Mutating a minibinder against a fungal peptidase S26 protein

The target is a peptidase S26 domain-containing protein from Agaricomycetes.

Target sequence: MFRNSALKKLGLGCLHAVNLACFLHLFKENVGSPCLTYGPSMLPTFESTGEVAIESIISHRLAPQSLARGELISLKSPINPNRIICKRVIGLPGDTICVDPTGLKASTTEHVSIPKGHIWIAGDNTSCSTDSRDYGPVSVALIRGRIVARVRCFR

Starting binder: GDEEIEAEARTPEFRAWFKQWLKRMRKRRLEQGDPDDYYSEDPDEGLPLSDARAERQYELFMEYAAPAALERSLKKYRKDMRRAAQ

This is the structural model for those sequences.
């Protein structure tokens, strides 16, 4: 009986913690969240070791047609569906894009037209990014969200 | 045409090459410490790519790839095949 009062308080606390965790999970999956960015593919835009960015999922869900050239997005990797990658939109449907202006992965004269429902993406660090230069245009269905802000960490 | 591109991309020869290309990409990333991702939900992220996983990734790529993406992969494939023939 007396142990039951302590168990009830513990159980209620655990239930509230589970409810909070479920809410945060649903919010993160449907609306947006702060996230840590890491990796060298977006240098110098993002430092490889700990910039915090704000990912907005709902802005893309509500206005997918508003996607603009130069926008930072998060998306499922077209070659590994369990990876979420961050890249910059370089080309929109109807654009003709130079595949690799640097010549590192393709001739500087090679161009491609971006079909409907697809975009061309690239990492800001062209020497260290796996992007459309490797796997071509990517379907907009793979887009998870948009990076709408960052908290700068100067060093 | 697009039908010819898709037909060539579905051949067993290209499929085998594409799976090996995926394995080489994973191996390079693991060796160089060059994670090109925001975050990963893959429990096997730190491991070499198994053949079964490579097959699933090929099927997903074929599901979403535009003809231009297939053609770009086929261009790499044809280049590798010409090099091997010499």
């Amino acid at each position: 009986m007396f142990r039951n009062s302590a168990l009830k308080k513990l159980g209620l606390g655990c239930l509230h913690a589970v409810n909070l965790a479920c809410f945060l999970h649903l919010f993160k999956e449907n609306v947006g969240s702060p996230c840590l960015t890491y990796g060298p593919s977006m240098l110098p835009t993002f430092e490889s070791t700990g910039e915090v960015a704000i990912e907005s999922i709902i802005s893309h869900r509500l206005a997918p047609q508003s996607l603009a050239r130069g926008e930072l997005i998060s998306l499922k990797s077209p070659i590994n569906p369990n990876r979420i990658i961050c890249k910059r939109v370089i080309g929109l449907p109807g654009d003709t894009i130079c595949v690799d202006p640097t010549g590192l992965k393709a001739s500087t004269t090679e161009h491609v037209s971006i079909p409907k429902g697809h975009i061309w993406i690239a990492g800001d660090n062209t020497s260290c990014s796996t992007d459309s230069r490797d796997y071509g245009p990517v379907s907009v269905a793979l887009i998870r969200g948009r990076i709408v802000a960052r908290v700068r960490c100067f060093r | 045409g697009d039908e010819e591109i898709e037909a060539e991309a579905r051949t067993p020869e290209f499929r085998a090459w594409f799976k090996q290309w995926l394995k080489r990409m994973r191996k390079r990333r693991l060796e160089q410490g060059d994670p090109d991702d925001y975050y990963s939900e893959d429990p096997d992220e730190g491991l070499p790519l198994s053949d079964a996983r490579a097959e699933r990734q090929y099927e997903l790529f074929m599901e979403y790839a535009a003809p231009a993406a297939l053609e770009r992969s086929l261009k790499k494939y044809r280049k590798d095949m010409r090099r091997a023939a010499q």

All structures and binding effects here are computed, not measured.

Rank Y64->F + A69->W against the starting binder: which is predicted to bind more strongly? The starting binder. Its Y64 rests on target S139 and L142, and its A69 on G136. The candidate cannot be placed reliably; tryptophan may be too large for alanine's spot, though the lost tyrosine hydroxyl could also matter.

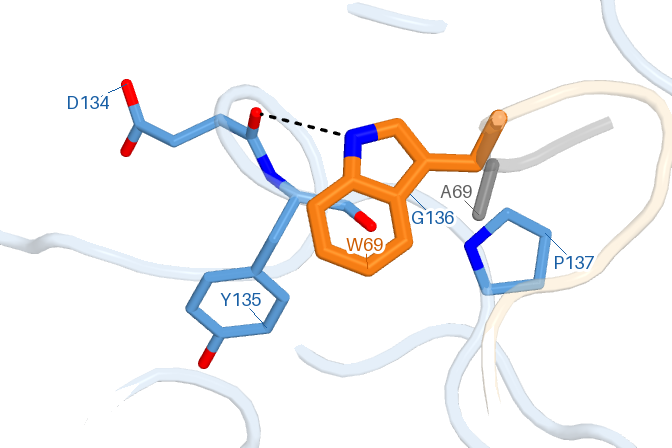
Binder A69->W near target D134, Y135, G136 and P137, with the old side chain gray, the new one orange and target residues blue. Each close-up shows one of several predicted models, with close polar atoms joined by dashes; only those that persist from model to model count as bonds in the text.

Does W21->F + L22->V lose predicted affinity? Yes, affinity is lost. These second-helix residues lie against target D134 and I79, respectively. Both replacements are smaller and may fall short, but the candidate's pose is too uncertain to tell.

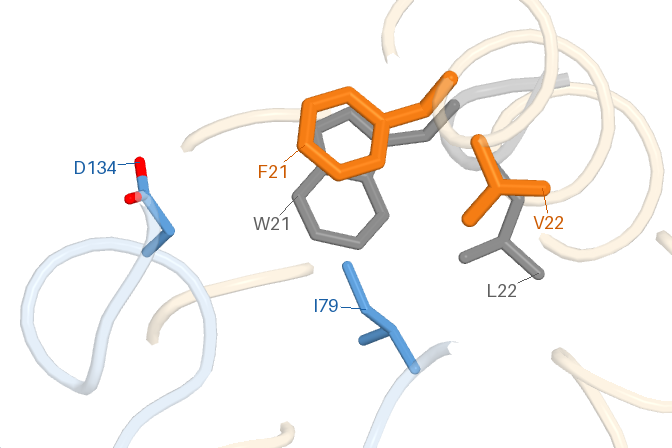
W21->F + L22->V with target I79 and D134.

Is D36->W + K75->R predicted to improve on the running best? No, it is a step backward, with no dependable pose. Binder loop residue D36 forms a salt bridge with target K87 and hydrogen bonds with T130, while K75 pairs with target E110. Arginine keeps its position's charge and tryptophan does not, making D36->W the likelier cause.

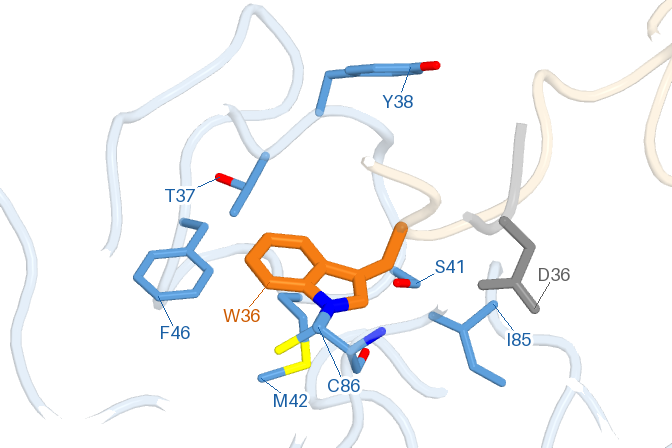
D36->W with target T37, Y38, S41, M42, F46, I85 and C86.

Which should bind more strongly, E45->P + A66->S or the running best? The running best is predicted to. Proline cannot make loop residue E45's salt bridge to target R83, and serine adds polarity where A66 meets target H118. Either might explain why the candidate has no clear placement.

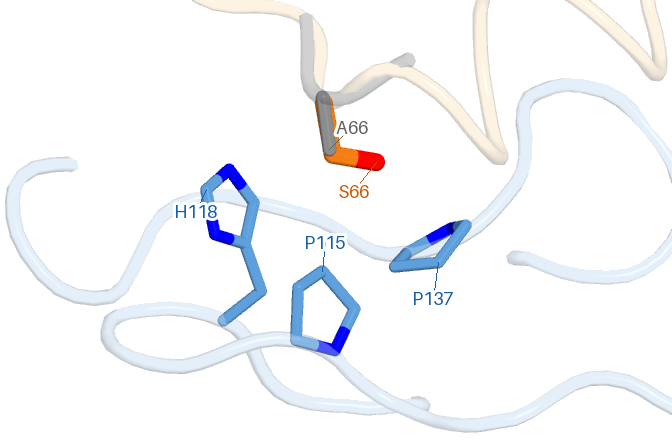
A66->S, overlaid on the earlier pose, with target P115, H118 and P137.

Does D37->L + Q57->N lose affinity in the model? No, it gains a great deal and becomes the running best. Binder D37 formed a salt bridge with target R83; leucine instead lies against target T37, Y38, G39, M42, F46 and C86, its backbone hydrogen-bonding to S41 and C86. In the third helix, Q57 leaned on target I79 and N80, whereas the shorter asparagine hydrogen-bonds to I79's backbone. Binder Y38 gains a backbone bond to target Y38 but leaves C35, and binder D36 loosens its hold on S129 and T130. Nonpolar burial and new backbone bonds plausibly help, though neither mutation can be credited alone.

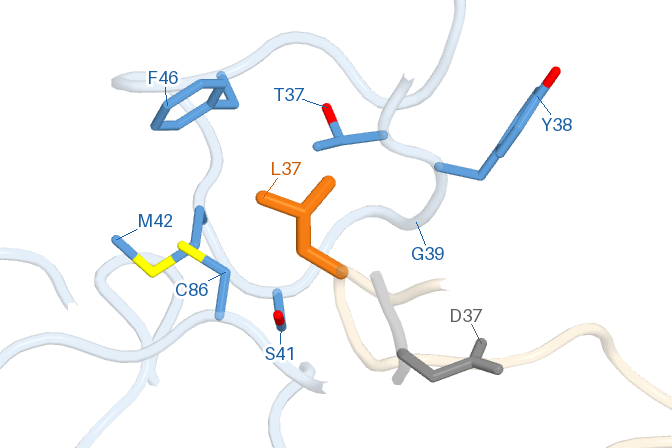
D37->L with target T37, Y38, G39, S41, M42, F46 and C86.

Is W21->R + R26->H a predicted improvement? No, a step backward. Binder W21 now lies against target I79, while arginine only grazes D134. Position 26 hardly reaches target N80 with either side chain, so the lost nonpolar contact is the more likely explanation.

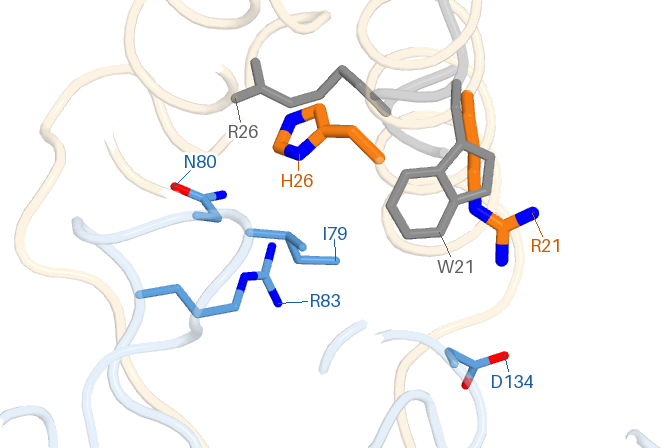
W21->R + R26->H with target I79, N80, R83 and D134.

Rank Y38->Q + S40->N against the running best: which has the higher predicted affinity? The running best. On the binder's strand, Y38 contacts target Y38, R83 and I85; glutamine keeps only the Y38 contact, without its backbone bond. Position 40 skims target N82 and R83 either way, and binder F61 leaves target I79. The aromatic ring probably helps seat the strand.

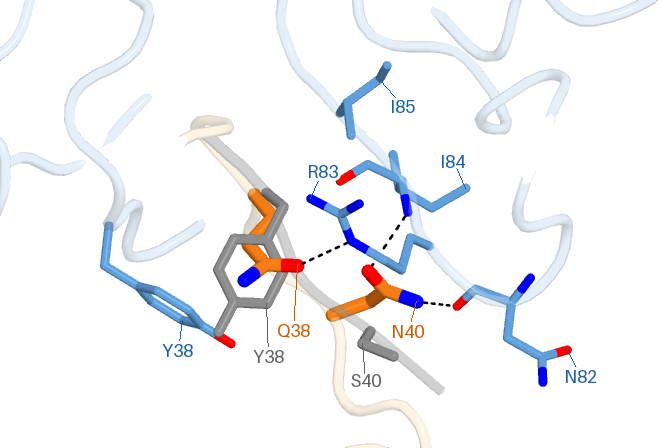
Y38->Q + S40->N with target Y38, N82, R83, I84 and I85.

Does L37->F + R53->F lose predicted affinity? Yes, a great deal, and no reliable pose emerges. Third-helix R53 only brushed target N82, whereas L37 was closely surrounded by target residues including M42, F46 and C86. A rigid ring may not fit there.

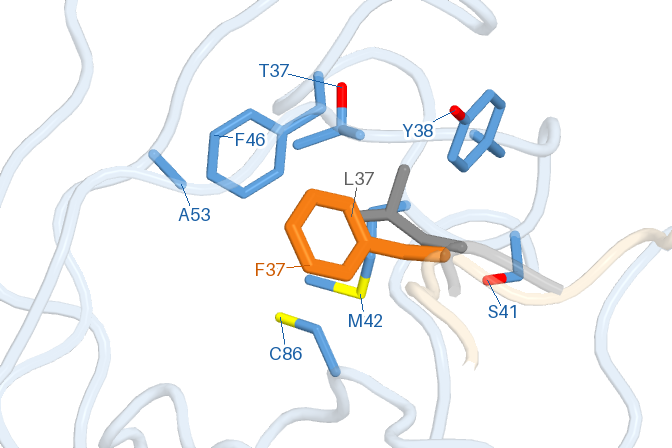
L37->F with target T37, Y38, S41, M42, F46, A53 and C86.

Is L22->F + A66->G expected to be an improvement? No, a large step backward, with the pose unresolved. Phenylalanine adds bulk against target I79, and glycine removes the methyl that touched target H118. Each position has now fared worse with two replacements, suggesting a close fit, although always alongside another mutation.

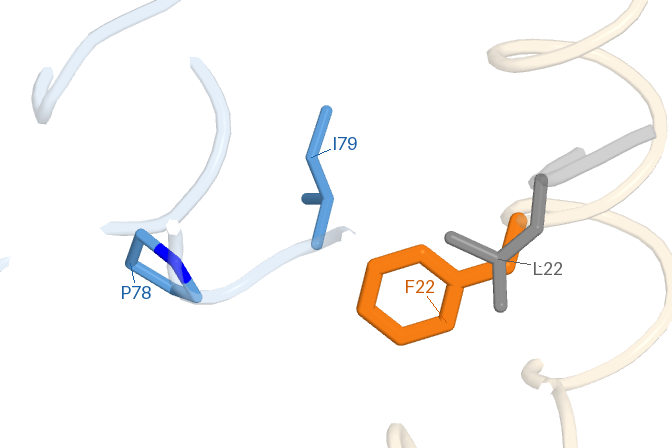
L22->F with target P78 and I79.

Which is predicted to bind more strongly, D34->H + A68->G or the running best? The running best, by far. Binder loop residue D34 paired with target R83, and A68 sat against P137. Histidine gives up the negative charge and glycine may loosen the fourth helix, but without a trustworthy pose the cause stays open.

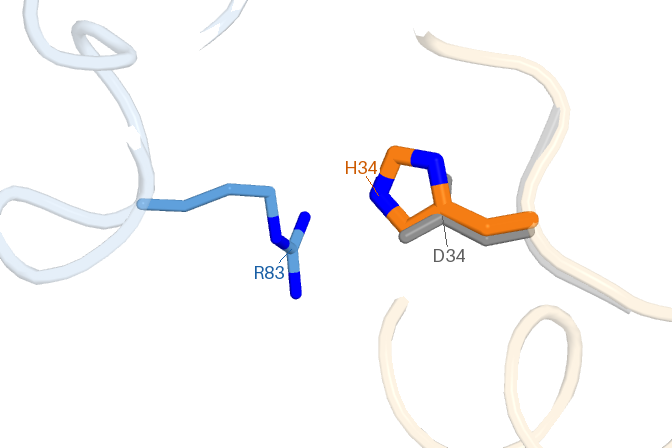
D34->H with target R83.

Does Y38->V + R72->V lose computed affinity? Yes, heavily, and its placement is uncertain. Binder Y38 again loses its ring. Fourth-helix R72 formed a salt bridge with target E110, hydrogen-bonded to R133's backbone and lay against R133 and G136; valine has neither the charge nor the reach to do the same.

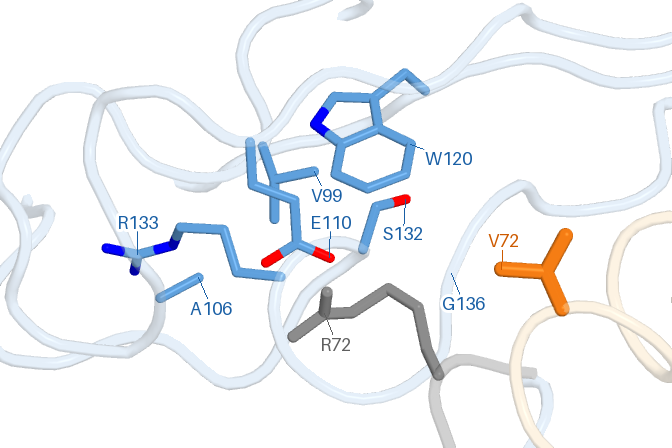
R72->V, overlaid on the earlier pose, with target V99, A106, E110, W120, S132, R133 and G136.

Is L37->Q + K76->P predicted to be an improvement? No, it is far weaker and lacks a convincing pose. Glutamine makes the binder's contact with target M42 and F46 polar. Proline removes K76's salt bridge and hydrogen bond to target D134 and may kink the fourth helix, which could suffice to explain the loss.

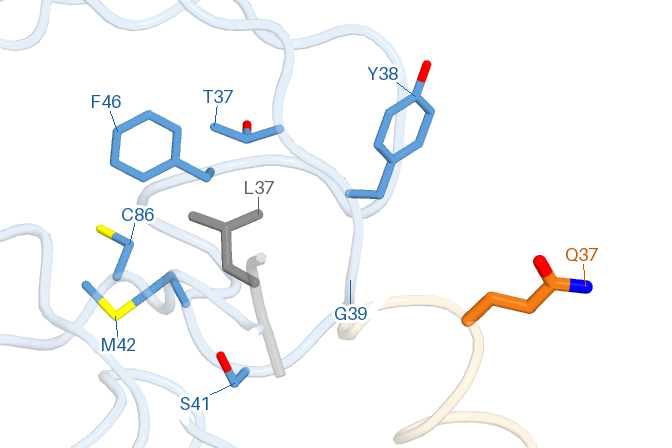
L37->Q, overlaid on the earlier pose, with target T37, Y38, G39, S41, M42, F46 and C86.

Rank P35->K + Y64->E against the running best: which looks stronger in the model? The running best, by a wide margin. Binder P35 touched target C128 and shared a backbone bond with S41. Lysine may slacken that loop, while glutamate puts a charge beside nonpolar target L142. The candidate's uncertain pose cannot confirm either idea.

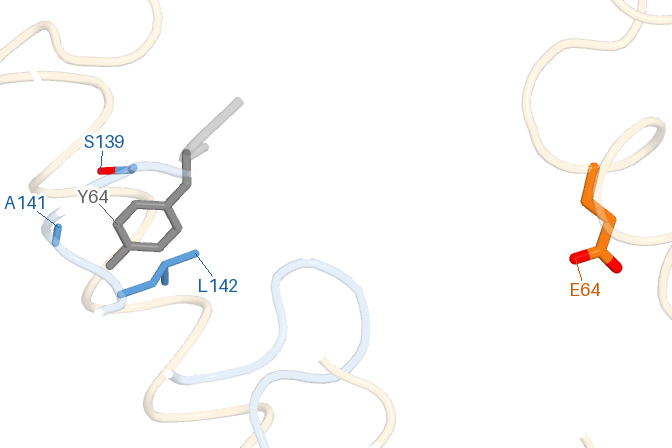
Y64->E, overlaid on the earlier pose, with target S139, A141 and L142.

Does N57->G + Y64->W lose predicted affinity? Yes, sharply, with no settled pose. Glycine lacks the amide that reached target I79's backbone, and tryptophan enlarges the ring against target S139 and L142. Smaller, charged and larger replacements for binder Y64 have all fared worse, though none was tried alone.

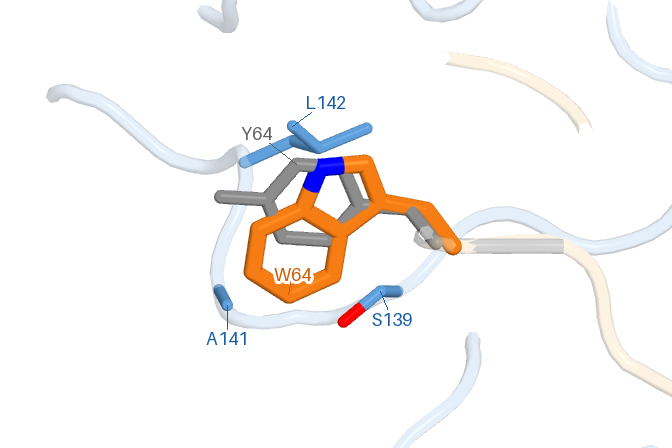
Y64->W with target S139, A141 and L142.

Is T11->S + L60->F a predicted improvement? Yes, and it becomes the running best. Binder position 11 makes no lasting target contact before or after. Third-helix L60 touched only target P81, while phenylalanine spans K76, P78, P81 and L142. This broader, largely nonpolar contact probably drives the gain, even as binder L37 leaves target M42 and F46 and binder M25 leaves T130.

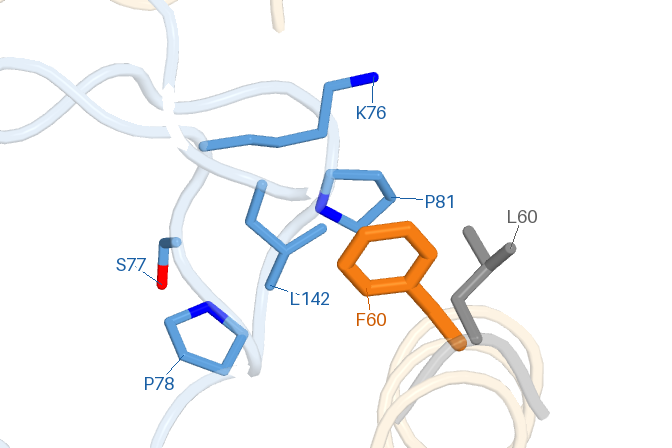
L60->F with target K76, S77, P78, P81 and L142.

Which is predicted to bind more strongly, A7->E + L37->D or the running best? Neither; they look equivalent, so the running best stays. Binder position 7, in the first helix, has no stable target contact. L37 by now only grazes target Y38 and R83, and aspartate likewise grazes Y38 and I84. Leucine thus appears dispensable in this pose, whatever it contributed earlier.

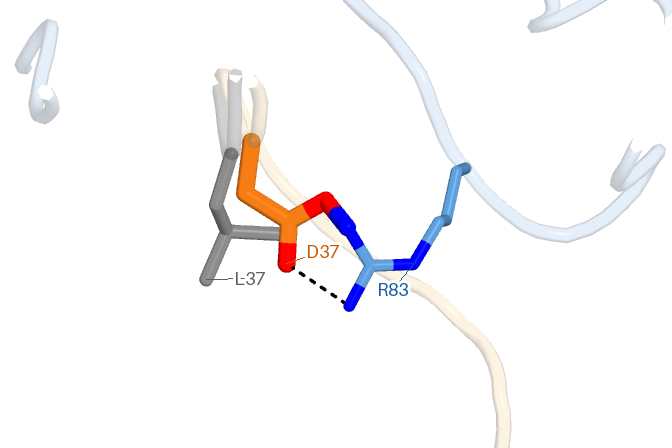
L37->D with target R83.

Does R29->D + D34->Q lose predicted affinity? No, affinity is about the same, and the running best is kept. Second-helix R29 sat near the like-charged target R83, and aspartate makes this a salt bridge, but glutamine reduces D34's salt bridge with R83 to a hydrogen bond. Binder R26 also ends up near R83, R28 gains a bond to target T130, M25 leaves I79, and K76 loses its salt bridge to D134. Gains and losses may simply cancel.

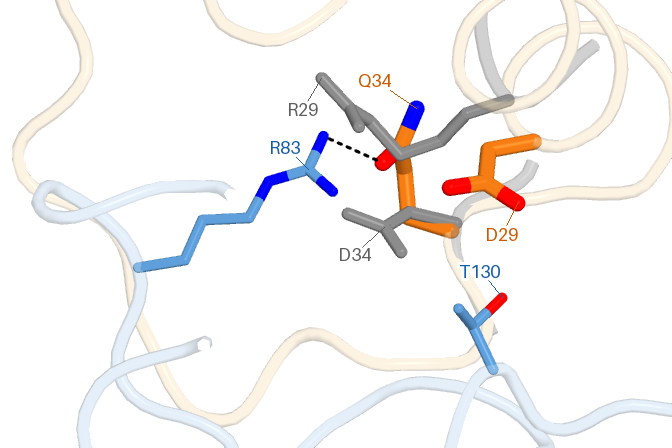
R29->D + D34->Q with target R83 and T130.

The best design overall carries T11->S + D37->L + Q57->N + L60->F. It is predicted to bind far more strongly than the starting binder, with a confidently modelled interface.

Final binder: GDEEIEAEARSPEFRAWFKQWLKRMRKRRLEQGDPDLYYSEDPDEGLPLSDARAERNYEFFMEYAAPAALERSLKKYRKDMRRAAQ

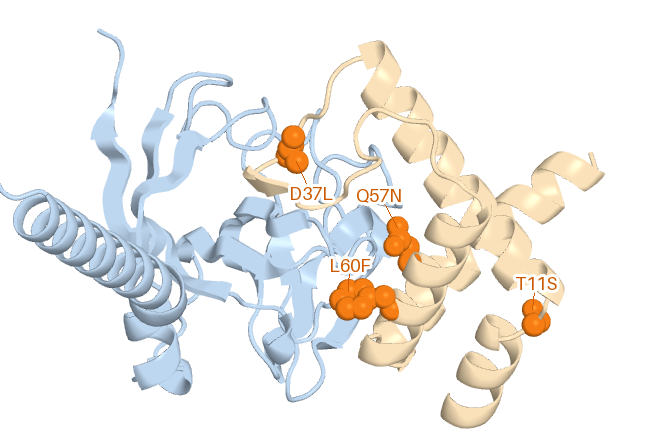
The whole final complex, with the target pale blue, the binder pale orange and side chains that differ from the start as orange spheres.

The predictions favor a binder strand that pairs with target I84 and carries an aromatic Y38 against I84 and I85. They favor nonpolar W21, L22 and M25 around target I79 and D134, asparagine at 57 for I79's backbone, phenylalanine at 60 over target P78, P81 and L142, and tyrosine at 64 beside L142. Small alanines at 66, 68 and 69 suit target H118, P137 and G136. Charges are best matched: binder D36 with target K87, R72 and K75 with E110, K76 with D134, and an acid at 34 or 29 with R83. In the final pose, position 37 accepts leucine or aspartate.

The predictions disfavor shrinking the aromatics at 21 and 38, forcing large rings into 36, 37 or 69, removing charge partners without replacing them, and putting glycine or proline in the contacting helices. Because every candidate changes two residues, these preferences for single positions remain inferences.